# Antibody loops against a helix-turn-helix regulator

The target is a helix-turn-helix transcriptional regulator from Brevundimonas, possibly a single domain of it. The binder is an antibody Fv, with its heavy chain (HC) and light chain (LC) each numbered sequentially. Every structure and binding effect here is predicted by computer, not measured.

Target sequence: MTLAQHRAALGLSLEQCAVALGLSPSSKGWLSEIENGKRDASLRLALRIERWSGGAVSAASVCAELRAANDTPSRSEAA

Starting design: VH: QVQLLESGAVLARPGTSVKISCKASGFDVINYYMHWVKQRPGQGLEWIGGNYPLPGKTMYDPKFQGRVTITADTSTSTVFMELSSLRSEDTAVYYCARQSSLFLEYWGQGTLVTVSS VL: DIQMTQSPSSLSASVGDRVTITCKASQDVRKFLSWYQQKPEKAPKSLIYYADNLKDGVPSRFSGSGSGTDYTLTISSLQPEDFATYYCLQQWGGRGTFGGGTKVEIK

Predicted complex (target, then binder):
């Protein structure tokens, strides 16, 4: 599922979702752009979204770098 | 391991209040949507409400709005449900549950509340 | 406010029977529906989440299906341990609503 779908299922505003992900409430505009595909999540944020959602939202769904690197996981272990 | 341990059975009089606790171990309650569920003897499950501490969101079923208060003490990793103006139909088992992504994965053992004159 | 209508309220079945239980929502719940099994004096146990995902450790004879407003739990070949009460739960928008339950009894 998408980040937007998961957020809507929980009844969270963008501000509340930002807070749940460990971001400031002022990050709501940035989070909106990530939901809409207009901005890519950082690797760290993408992995946090996946973990937070229990895998329902994949990190690759919000991070192009992870989509491109999914068959070569060695970079992700360097965090 | 993830465990939810509820407080013991309660005998209460009509018109009073009860406060039930749900102690979480194996995780930090601040990060999870925690639910309360009612079941009257021989009856079905009934969702009461839930609290999601980190984003600060609390929601109630309209049937319980105004009589129920769900809170969390994140320092002790404990969730509470307080039900006021008790009636005979409030005699039930009360479960706490932790949401995992899209479902209620972990459940407390249930707390029997008996309301009798 | 989303209402859930679960049917049947009870059924009698024999070991080996195929059992079908349905839940209908008053509005689209977008597959945010889970299924639970409960035995007497025990907490509910989750079986299915997101309409059709089998929880790890749940026997493959259990399956879920549906979308929109109409959802189904199927037990393909009923076993002695499956005699219990079953509930659906919708969780769209952060609020929950249980179906009324289905008691599956031995015939």
């Amino acid at each position: 599922m998408t980040l937007a779908q998961h957020r809507a299922a929980l009844g969270l505003s963008l501000e509340q979702c930002a807070v749940a992900l460990g971001l400031s409430p002022s990050s709501k505009g940035w989070l909106s752009e990530i939901e809409n595909g207009k901005r890519d999540a950082s690797l760290r944020l993408a992995l946090r979204i996946e973990r937070w959602s229990g895998g329902a939202v994949s990190a690759a769904s919000v991070c192009a770098e992870l989509r491109a690197a999914n068959d070569t996981p060695s970079r992700s272990e360097a965090a | 391991q993830v465990q939810l341990l509820e407080s013991g059975a309660v005998l209460a009089r009509p018109g009073t209040s009860v406060k039930i606790s749900c102690k979480a171990s194996g995780f930090d309650v601040i990060n999870y949507y925690m639910h309360w569920v009612k079941q009257r003897p021989g009856q079905g499950l009934e969702w009461i409400g839930g609290n999601y501490p980190l984003p600060g969101k609390t929601m109630y079923d309209p049937k319980f709005q105004g009589r129920v208060t769900i809170t969390a003490d994140t320092s002790t990793s404990t969730v509470f449900m307080e039900l006021s103006s008790l009636r005979s139909e409030d005699t039930a088992v009360y479960y706490c549950a932790r949401q995992s992504s899209l479902f209620l994965e972990y459940w407390g053992q249930g707390t029997l509340v008996t309301v009798s004159s | 406010d989303i209402q859930m209508t679960q049917s049947p309220s009870s059924l009698s079945a024999s070991v080996g029977d195929r059992v079908t239980i349905t839940c209908k929502a008053s509005q689209d719940v977008r597959k945010f529906l889970s299924w639970y099994q409960q035995k007497p004096e025990k907490a509910p146990k989750s079986l299915i989440y997101y309409a059709d995902n089998l929880k790890d450790g749940v026997p493959s004879r259990f399956s879920g299906s549906g979308s929109g407003t109409d959802y189904t739990l199927t037990i393909s070949s009923l076993q002695p341990e499956d005699f219990a009460t079953y509930y659906c739960l919708q969780q769209w928008g952060g609020r929950g609503t249980f179906g009324g339950g289905t008691k599956v009894e031995i015939k």

Residues marked HC or LC belong to the antibody, and all others to the target. At the start, CDR-H2 lies across Gly11, Leu12, Gln16, Val19 and Ala20, with HC Tyr52 hydrogen bonding to Trp52. CDR-H3 reaches Met1 and the Ser53 backbone, while the LC loops cover Met1, Ala8 and Ala9. Each candidate adds swaps to the working design, the best so far, and is compared with it.

## The CDR loops of both chains

What happens on changing HC Tyr33 to Gln, HC Leu54 to Val, HC Leu102 to Phe and LC Gly94 to Asp? Predicted binding is much weaker. No reliable pose emerges, so explanations are tentative. Valine may fall short of Val19 and Ala20, which HC Leu54 covers, and aspartate may strain the CDR-L3 backbone where LC Gly94 hydrogen bonds to Ala9.

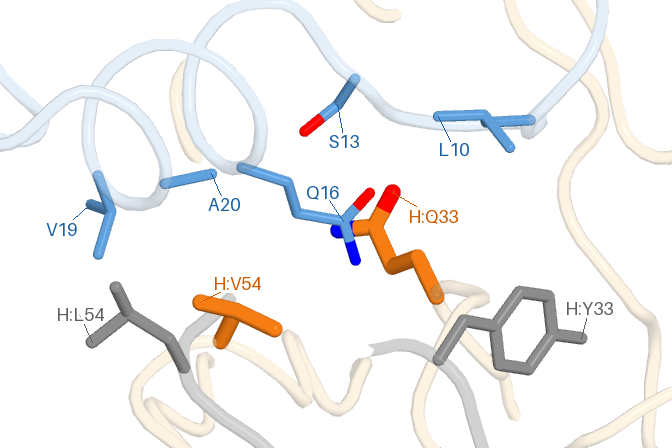
HC Leu54 to Val and HC Tyr33 to Gln near Leu10, Val19 and Ala20, with old side chains gray, new ones orange and target residues blue. Only one of the repeated predictions is pictured each time, with dashes for its possible hydrogen bonds; the discussion ignores those that don't recur across predictions.

How do HC Gly56 to Asn, HC Gln99 to Leu and HC Ser101 to Thr fare? They bring a large predicted loss, and the complex cannot be modelled with confidence. The first two original residues only graze Gln16 and Leu10, respectively, while HC Ser101 bonds to the Ser53 backbone. Threonine retains a hydroxyl, but its extra methyl could crowd that spot.

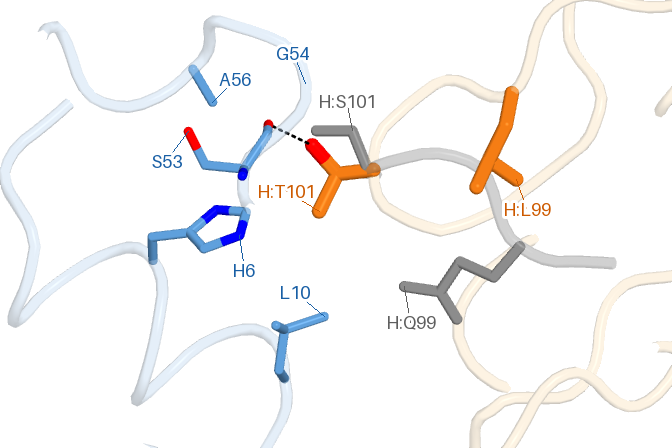
HC Ser101 to Thr and HC Gln99 to Leu near His6, Leu10 and Ser53.

What about HC Tyr52 to Met, HC Leu102 to Phe, LC Phe32 to Arg and LC Trp92 to Asp? This candidate is a far poorer predicted binder, with an uncertain pose. Methionine cannot reproduce the tyrosine's hydrogen bond to Trp52. The LC swaps put charges where aromatic rings cover Met1, Ala8 and Ala9, probably a poor match for that nonpolar surface.

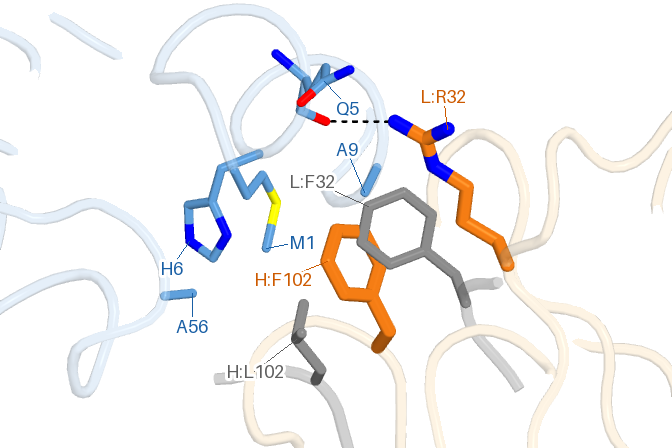
HC Leu102 to Phe and LC Phe32 to Arg near Met1, Gln5 and Ala9.

What follows from HC Pro55 to Ile, HC Ser101 to Trp and LC Gly93 to Ser? Predicted affinity decreases sharply, and no dependable pose remains. HC Pro55 nestles against Leu12, Gln16 and Ala20, and its ring may also shape CDR-H2. Tryptophan might be too bulky beside Ser53, and serine might disturb the backbone bond from LC Gly93 to Ala9.

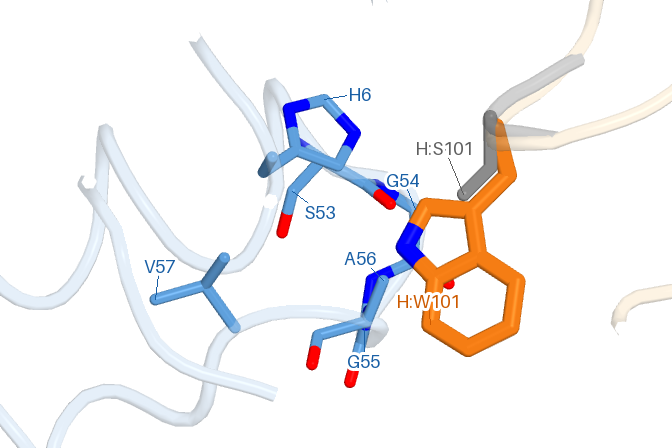
HC Ser101 to Trp, laid onto the earlier design's pose near Ser53, Gly54 and Ala56.

## CDR-H2, CDR-H3 and their neighbours

What do HC Lys57 to Leu, HC Ser100 to Ala, HC Leu102 to Trp and HC Leu104 to Ser do? Predicted binding is stronger, and this becomes the working design. HC Leu57 gives up lysine's hydrogen bond to the Gly11 backbone and rests against Leu12. HC Trp102 keeps the Met1 contact and extends to Ala9 and Ala56. HC positions 100 and 104 make no lasting contact before or after. Broader hydrophobic coverage plausibly explains the gain, though no swap is tested alone.

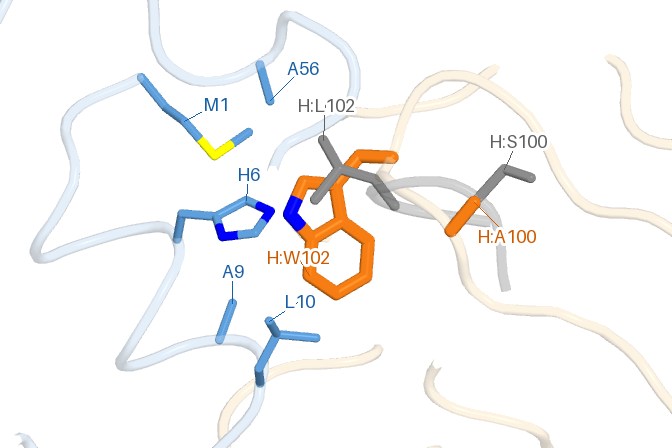
HC Leu102 to Trp and HC Ser100 to Ala near Met1, Ala9 and Ala56.

Where do HC Leu54 to Gln, HC Met59 to Arg, HC Ser101 to Ala and HC Phe103 to Tyr lead? The set is predicted to be very damaging. HC Gln54 adds hydrogen bonds to the backbone of Val19 and Ala20, and HC Arg59 to that of Leu10 and Gly11. The CDR-H3 swaps make little contact. However, HC Pro55 and HC Leu57 both leave Leu12, and LC Gly93 loses the working design's backbone bond to Ala8. The new polar bonds apparently cannot compensate.

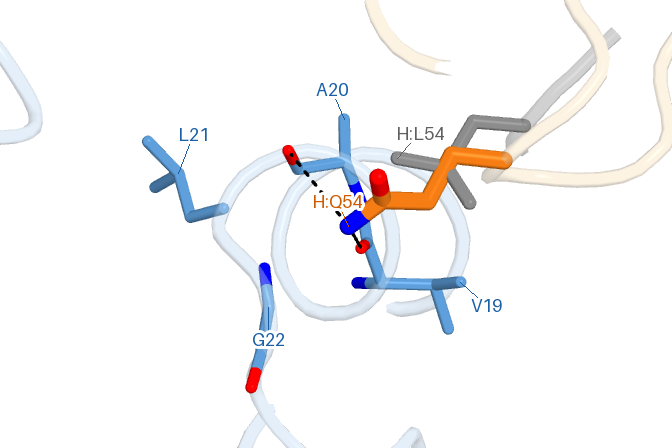
HC Leu54 to Gln beside Val19 and Ala20.

How does the design respond to HC Leu54 to Val, HC Trp102 to Phe, HC Phe103 to Tyr and LC Phe32 to His? It becomes a much poorer predicted binder, and its placement is unresolved. Smaller side chains at HC 54 and 102 may leave Val19, Ala20 and Ala56 less covered. Histidine also offers Met1, Gln5 and Ala9 a more polar ring than LC Phe32 does.

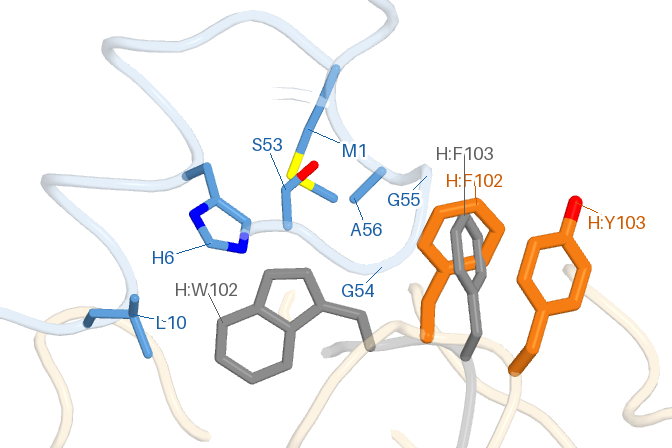
HC Trp102 to Phe and HC Phe103 to Tyr, laid onto the earlier design's pose near Met1, His6 and Ala56.

What comes of HC Tyr33 to Lys, HC Leu54 to Ala, HC Ser101 to Phe and LC Gly93 to Arg? The predicted loss is large. HC Phe101 settles against Ser53 and HC Tyr52 gains Ala20, but HC Ala54 merely brushes Val19. HC Lys33 loses tyrosine's faint contact with Leu10, and LC Arg93 keeps the backbone bond to Ala9 but not to Ala8. These losses seem to outweigh the additions.

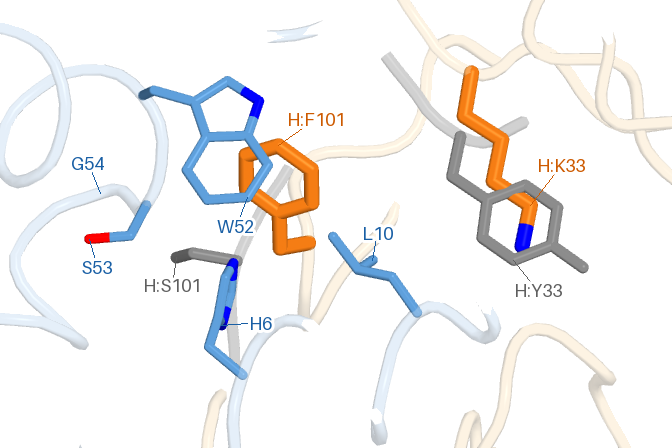
HC Ser101 to Phe and HC Tyr33 to Lys near Leu10, Trp52 and Ser53.

And HC Leu54 to Gly, HC Gly56 to Tyr and HC Ser101 to Arg? Predicted affinity decreases steeply, leaving no trustworthy pose. Glycine removes the side chain that covers Val19 and Ala20, while the other swaps add bulk where small residues skim Gln16, Ser53 and Gly54. Either a gap or crowding could be responsible.

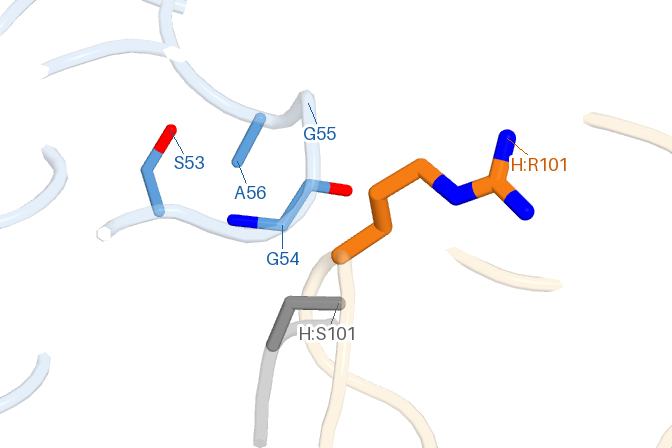
HC Ser101 to Arg near Ser53, Gly54 and Ala56.

## CDR-H1 and the surrounding loops

What is the effect of HC Tyr33 to Phe, HC Glu105 to Leu and LC Lys55 to Glu? The predicted gain is large, and all three enter the working design. Without the hydroxyl, HC Phe33 sits firmly against Leu10, a natural nonpolar pairing. In CDR-L2, where lysine had no steady partner, LC Glu55 forms a salt bridge with Arg75 in the target's C-terminal tail. HC Ser101 now hydrogen bonds to Arg75 and the Ser76 backbone, while HC 105 remains out of contact. Both the Leu10 fit and the tail contacts may contribute.

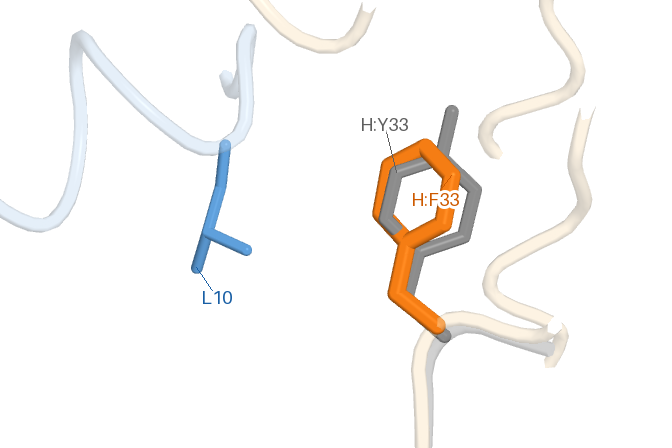
HC Tyr33 to Phe beside Leu10.

How do HC Asn31 to Ser, HC Leu57 to Ile and LC Gly93 to Ile turn out? Predicted binding is far weaker, with no settled pose. HC Asn31 only grazes Ala79, so the other swaps seem likelier causes. Isoleucine branches near the backbone, which could spoil the fit of HC 57 against Leu12 or the bonds from LC 93 to Ala8 and Ala9.

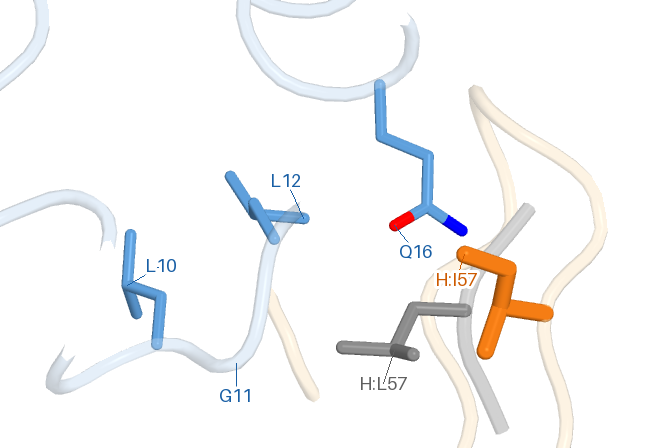
HC Leu57 to Ile, laid onto the earlier design's pose near Gly11 and Leu12.

What happens on returning HC Phe33 to Tyr, HC Trp102 to Leu and LC Glu55 to Lys? Predicted affinity decreases. The Leu10 contact fades and the Arg75 salt bridge disappears. In the working design, HC Trp102 spans Met1, Ala56, Pro73 and Arg75 and bonds to the Ser74 backbone, whereas leucine retains only Ala56. HC Ser101 also loses its bonds to the tail, suggesting that these contacts support one another.

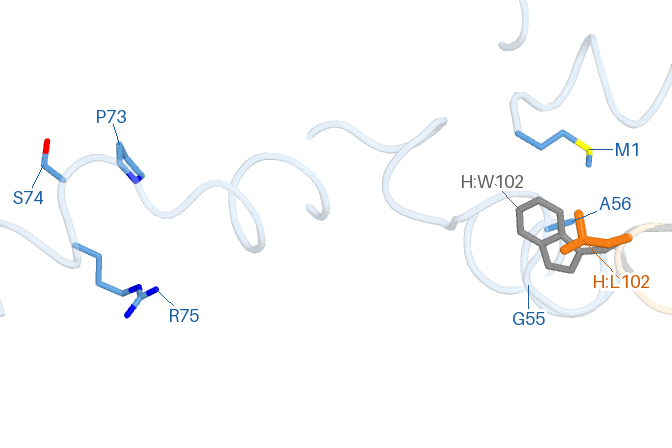
HC Trp102 to Leu near Met1, Ala56, Pro73 and Arg75.

What if the swaps are HC Phe33 to Tyr, HC Leu57 to Lys and HC Trp102 to Leu? They are predicted to be highly damaging, and the pose is in doubt. Unlike the previous candidate, this one keeps LC Glu55 but gives up the leucine against Leu12. That hints at the value of HC Leu57, although the starting design holds a pose with all three of these residues.

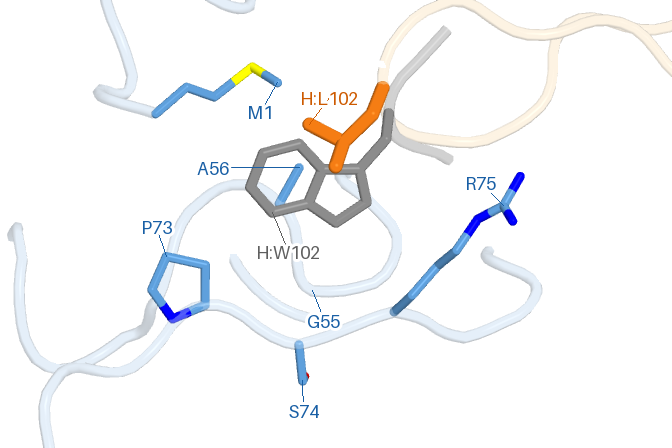
HC Trp102 to Leu, laid onto the earlier design's pose near Met1, Ala56 and Arg75.

How about HC Phe33 to Tyr, HC Trp102 to Phe and LC Phe32 to Tyr? The result is a poorer predicted binder. LC Tyr32 preserves the contacts with Met1, Gln5 and Ala9, but HC Tyr33 again scarcely reaches Leu10. HC Phe102 holds Met1 and Ala56 while losing the tail, and it lacks the ring NH to bond with Ser74. HC Ser101 loses its tail bonds even with LC Glu55 present, so the glutamate alone appears insufficient.

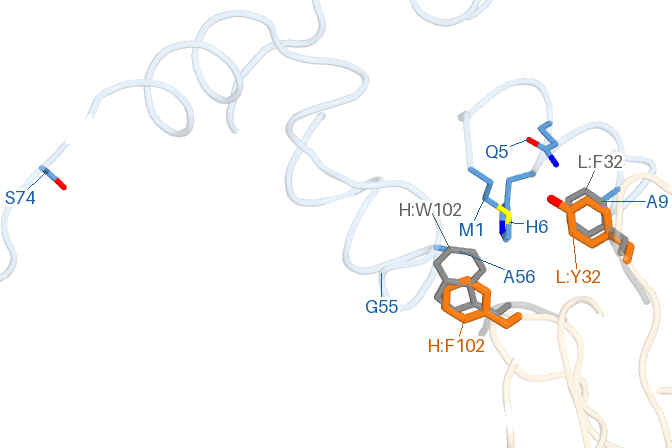
HC Trp102 to Phe and LC Phe32 to Tyr near Met1, Ala9, Ala56 and Ser74.

## The rim around Ala20

What do HC Leu54 to Phe, HC Tyr106 to Leu and LC Tyr50 to Met bring? There is a large predicted loss, and no clear pose. Phenylalanine may fit Ala20 less well than leucine, and methionine replaces the CDR-L2 ring that lies against Met1. HC Tyr106 has no regular target contact, so contacts cannot explain any part it plays.

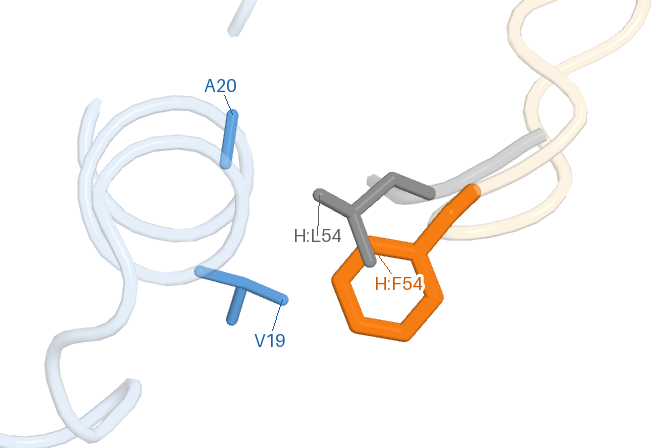
HC Leu54 to Phe beside Val19 and Ala20.

What results from HC Phe33 to Arg, HC Leu54 to Gly and HC Leu57 to Phe? Predicted binding is much weaker, and the model cannot place the antibody reliably. Arginine brings a charge to Leu10, glycine removes the side chain against Ala20, and phenylalanine alters the shape facing Leu12. Any of these could disrupt the hydrophobic patch.

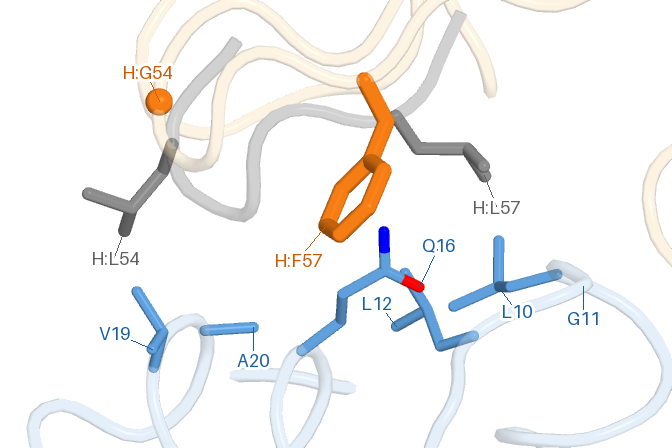
HC Leu57 to Phe and HC Leu54 to Gly, laid onto the earlier design's pose near Leu12 and Ala20.

## What this target wants

The best design carries HC Phe33, Leu57, Ala100, Trp102, Ser104 and Leu105, plus LC Glu55. It is a far better predicted binder than the start, and its interface is modelled with confidence.

Final design: VH: QVQLLESGAVLARPGTSVKISCKASGFDVINYFMHWVKQRPGQGLEWIGGNYPLPGLTMYDPKFQGRVTITADTSTSTVFMELSSLRSEDTAVYYCARQASWFSLYWGQGTLVTVSS VL: DIQMTQSPSSLSASVGDRVTITCKASQDVRKFLSWYQQKPEKAPKSLIYYADNLEDGVPSRFSGSGSGTDYTLTISSLQPEDFATYYCLQQWGGRGTFGGGTKVEIK

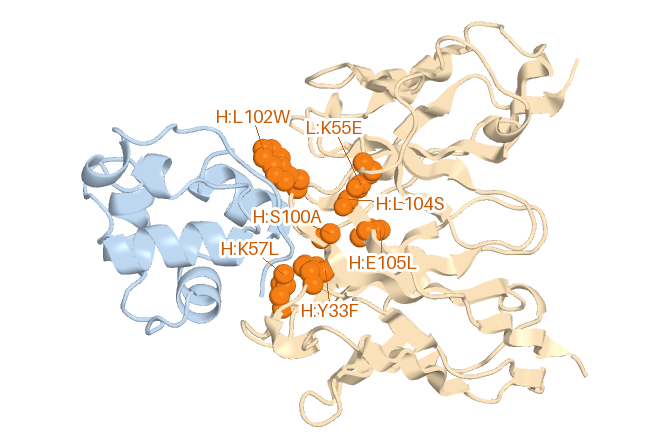
The whole final complex, with the target pale blue, the binder pale orange and side chains that differ from the start as orange spheres.

Because swaps come in groups, preferences at single positions are inferences. The predictions favor close nonpolar cover from Leu10 to Ala20: HC Phe33 on Leu10, HC Leu57 and Pro55 on Leu12, and HC Leu54 on Ala20, with HC Tyr52 also bonding to Trp52. Around Met1, Ala8 and Ala9 they favor aromatic rings, namely HC Phe103 and LC Phe32, Tyr50 and Trp92. Glycines at LC 93 and 94 supply backbone hydrogen bonds there.

At the tail, they favor tryptophan at HC 102, bridging from Met1 and Ala56 to Pro73 and Arg75. Arg75 is met by acidic LC Glu55, the small polar HC Ser101 and Ser104, and the ring of framework LC Tyr49.

They argue against placing charges on the nonpolar patches, trading the Leu12 contacts for hydrogen bonds, and shrinking HC Trp102. Every candidate that replaces HC Leu54, HC Ser101 or a CDR-L3 glycine is also a much poorer predicted binder.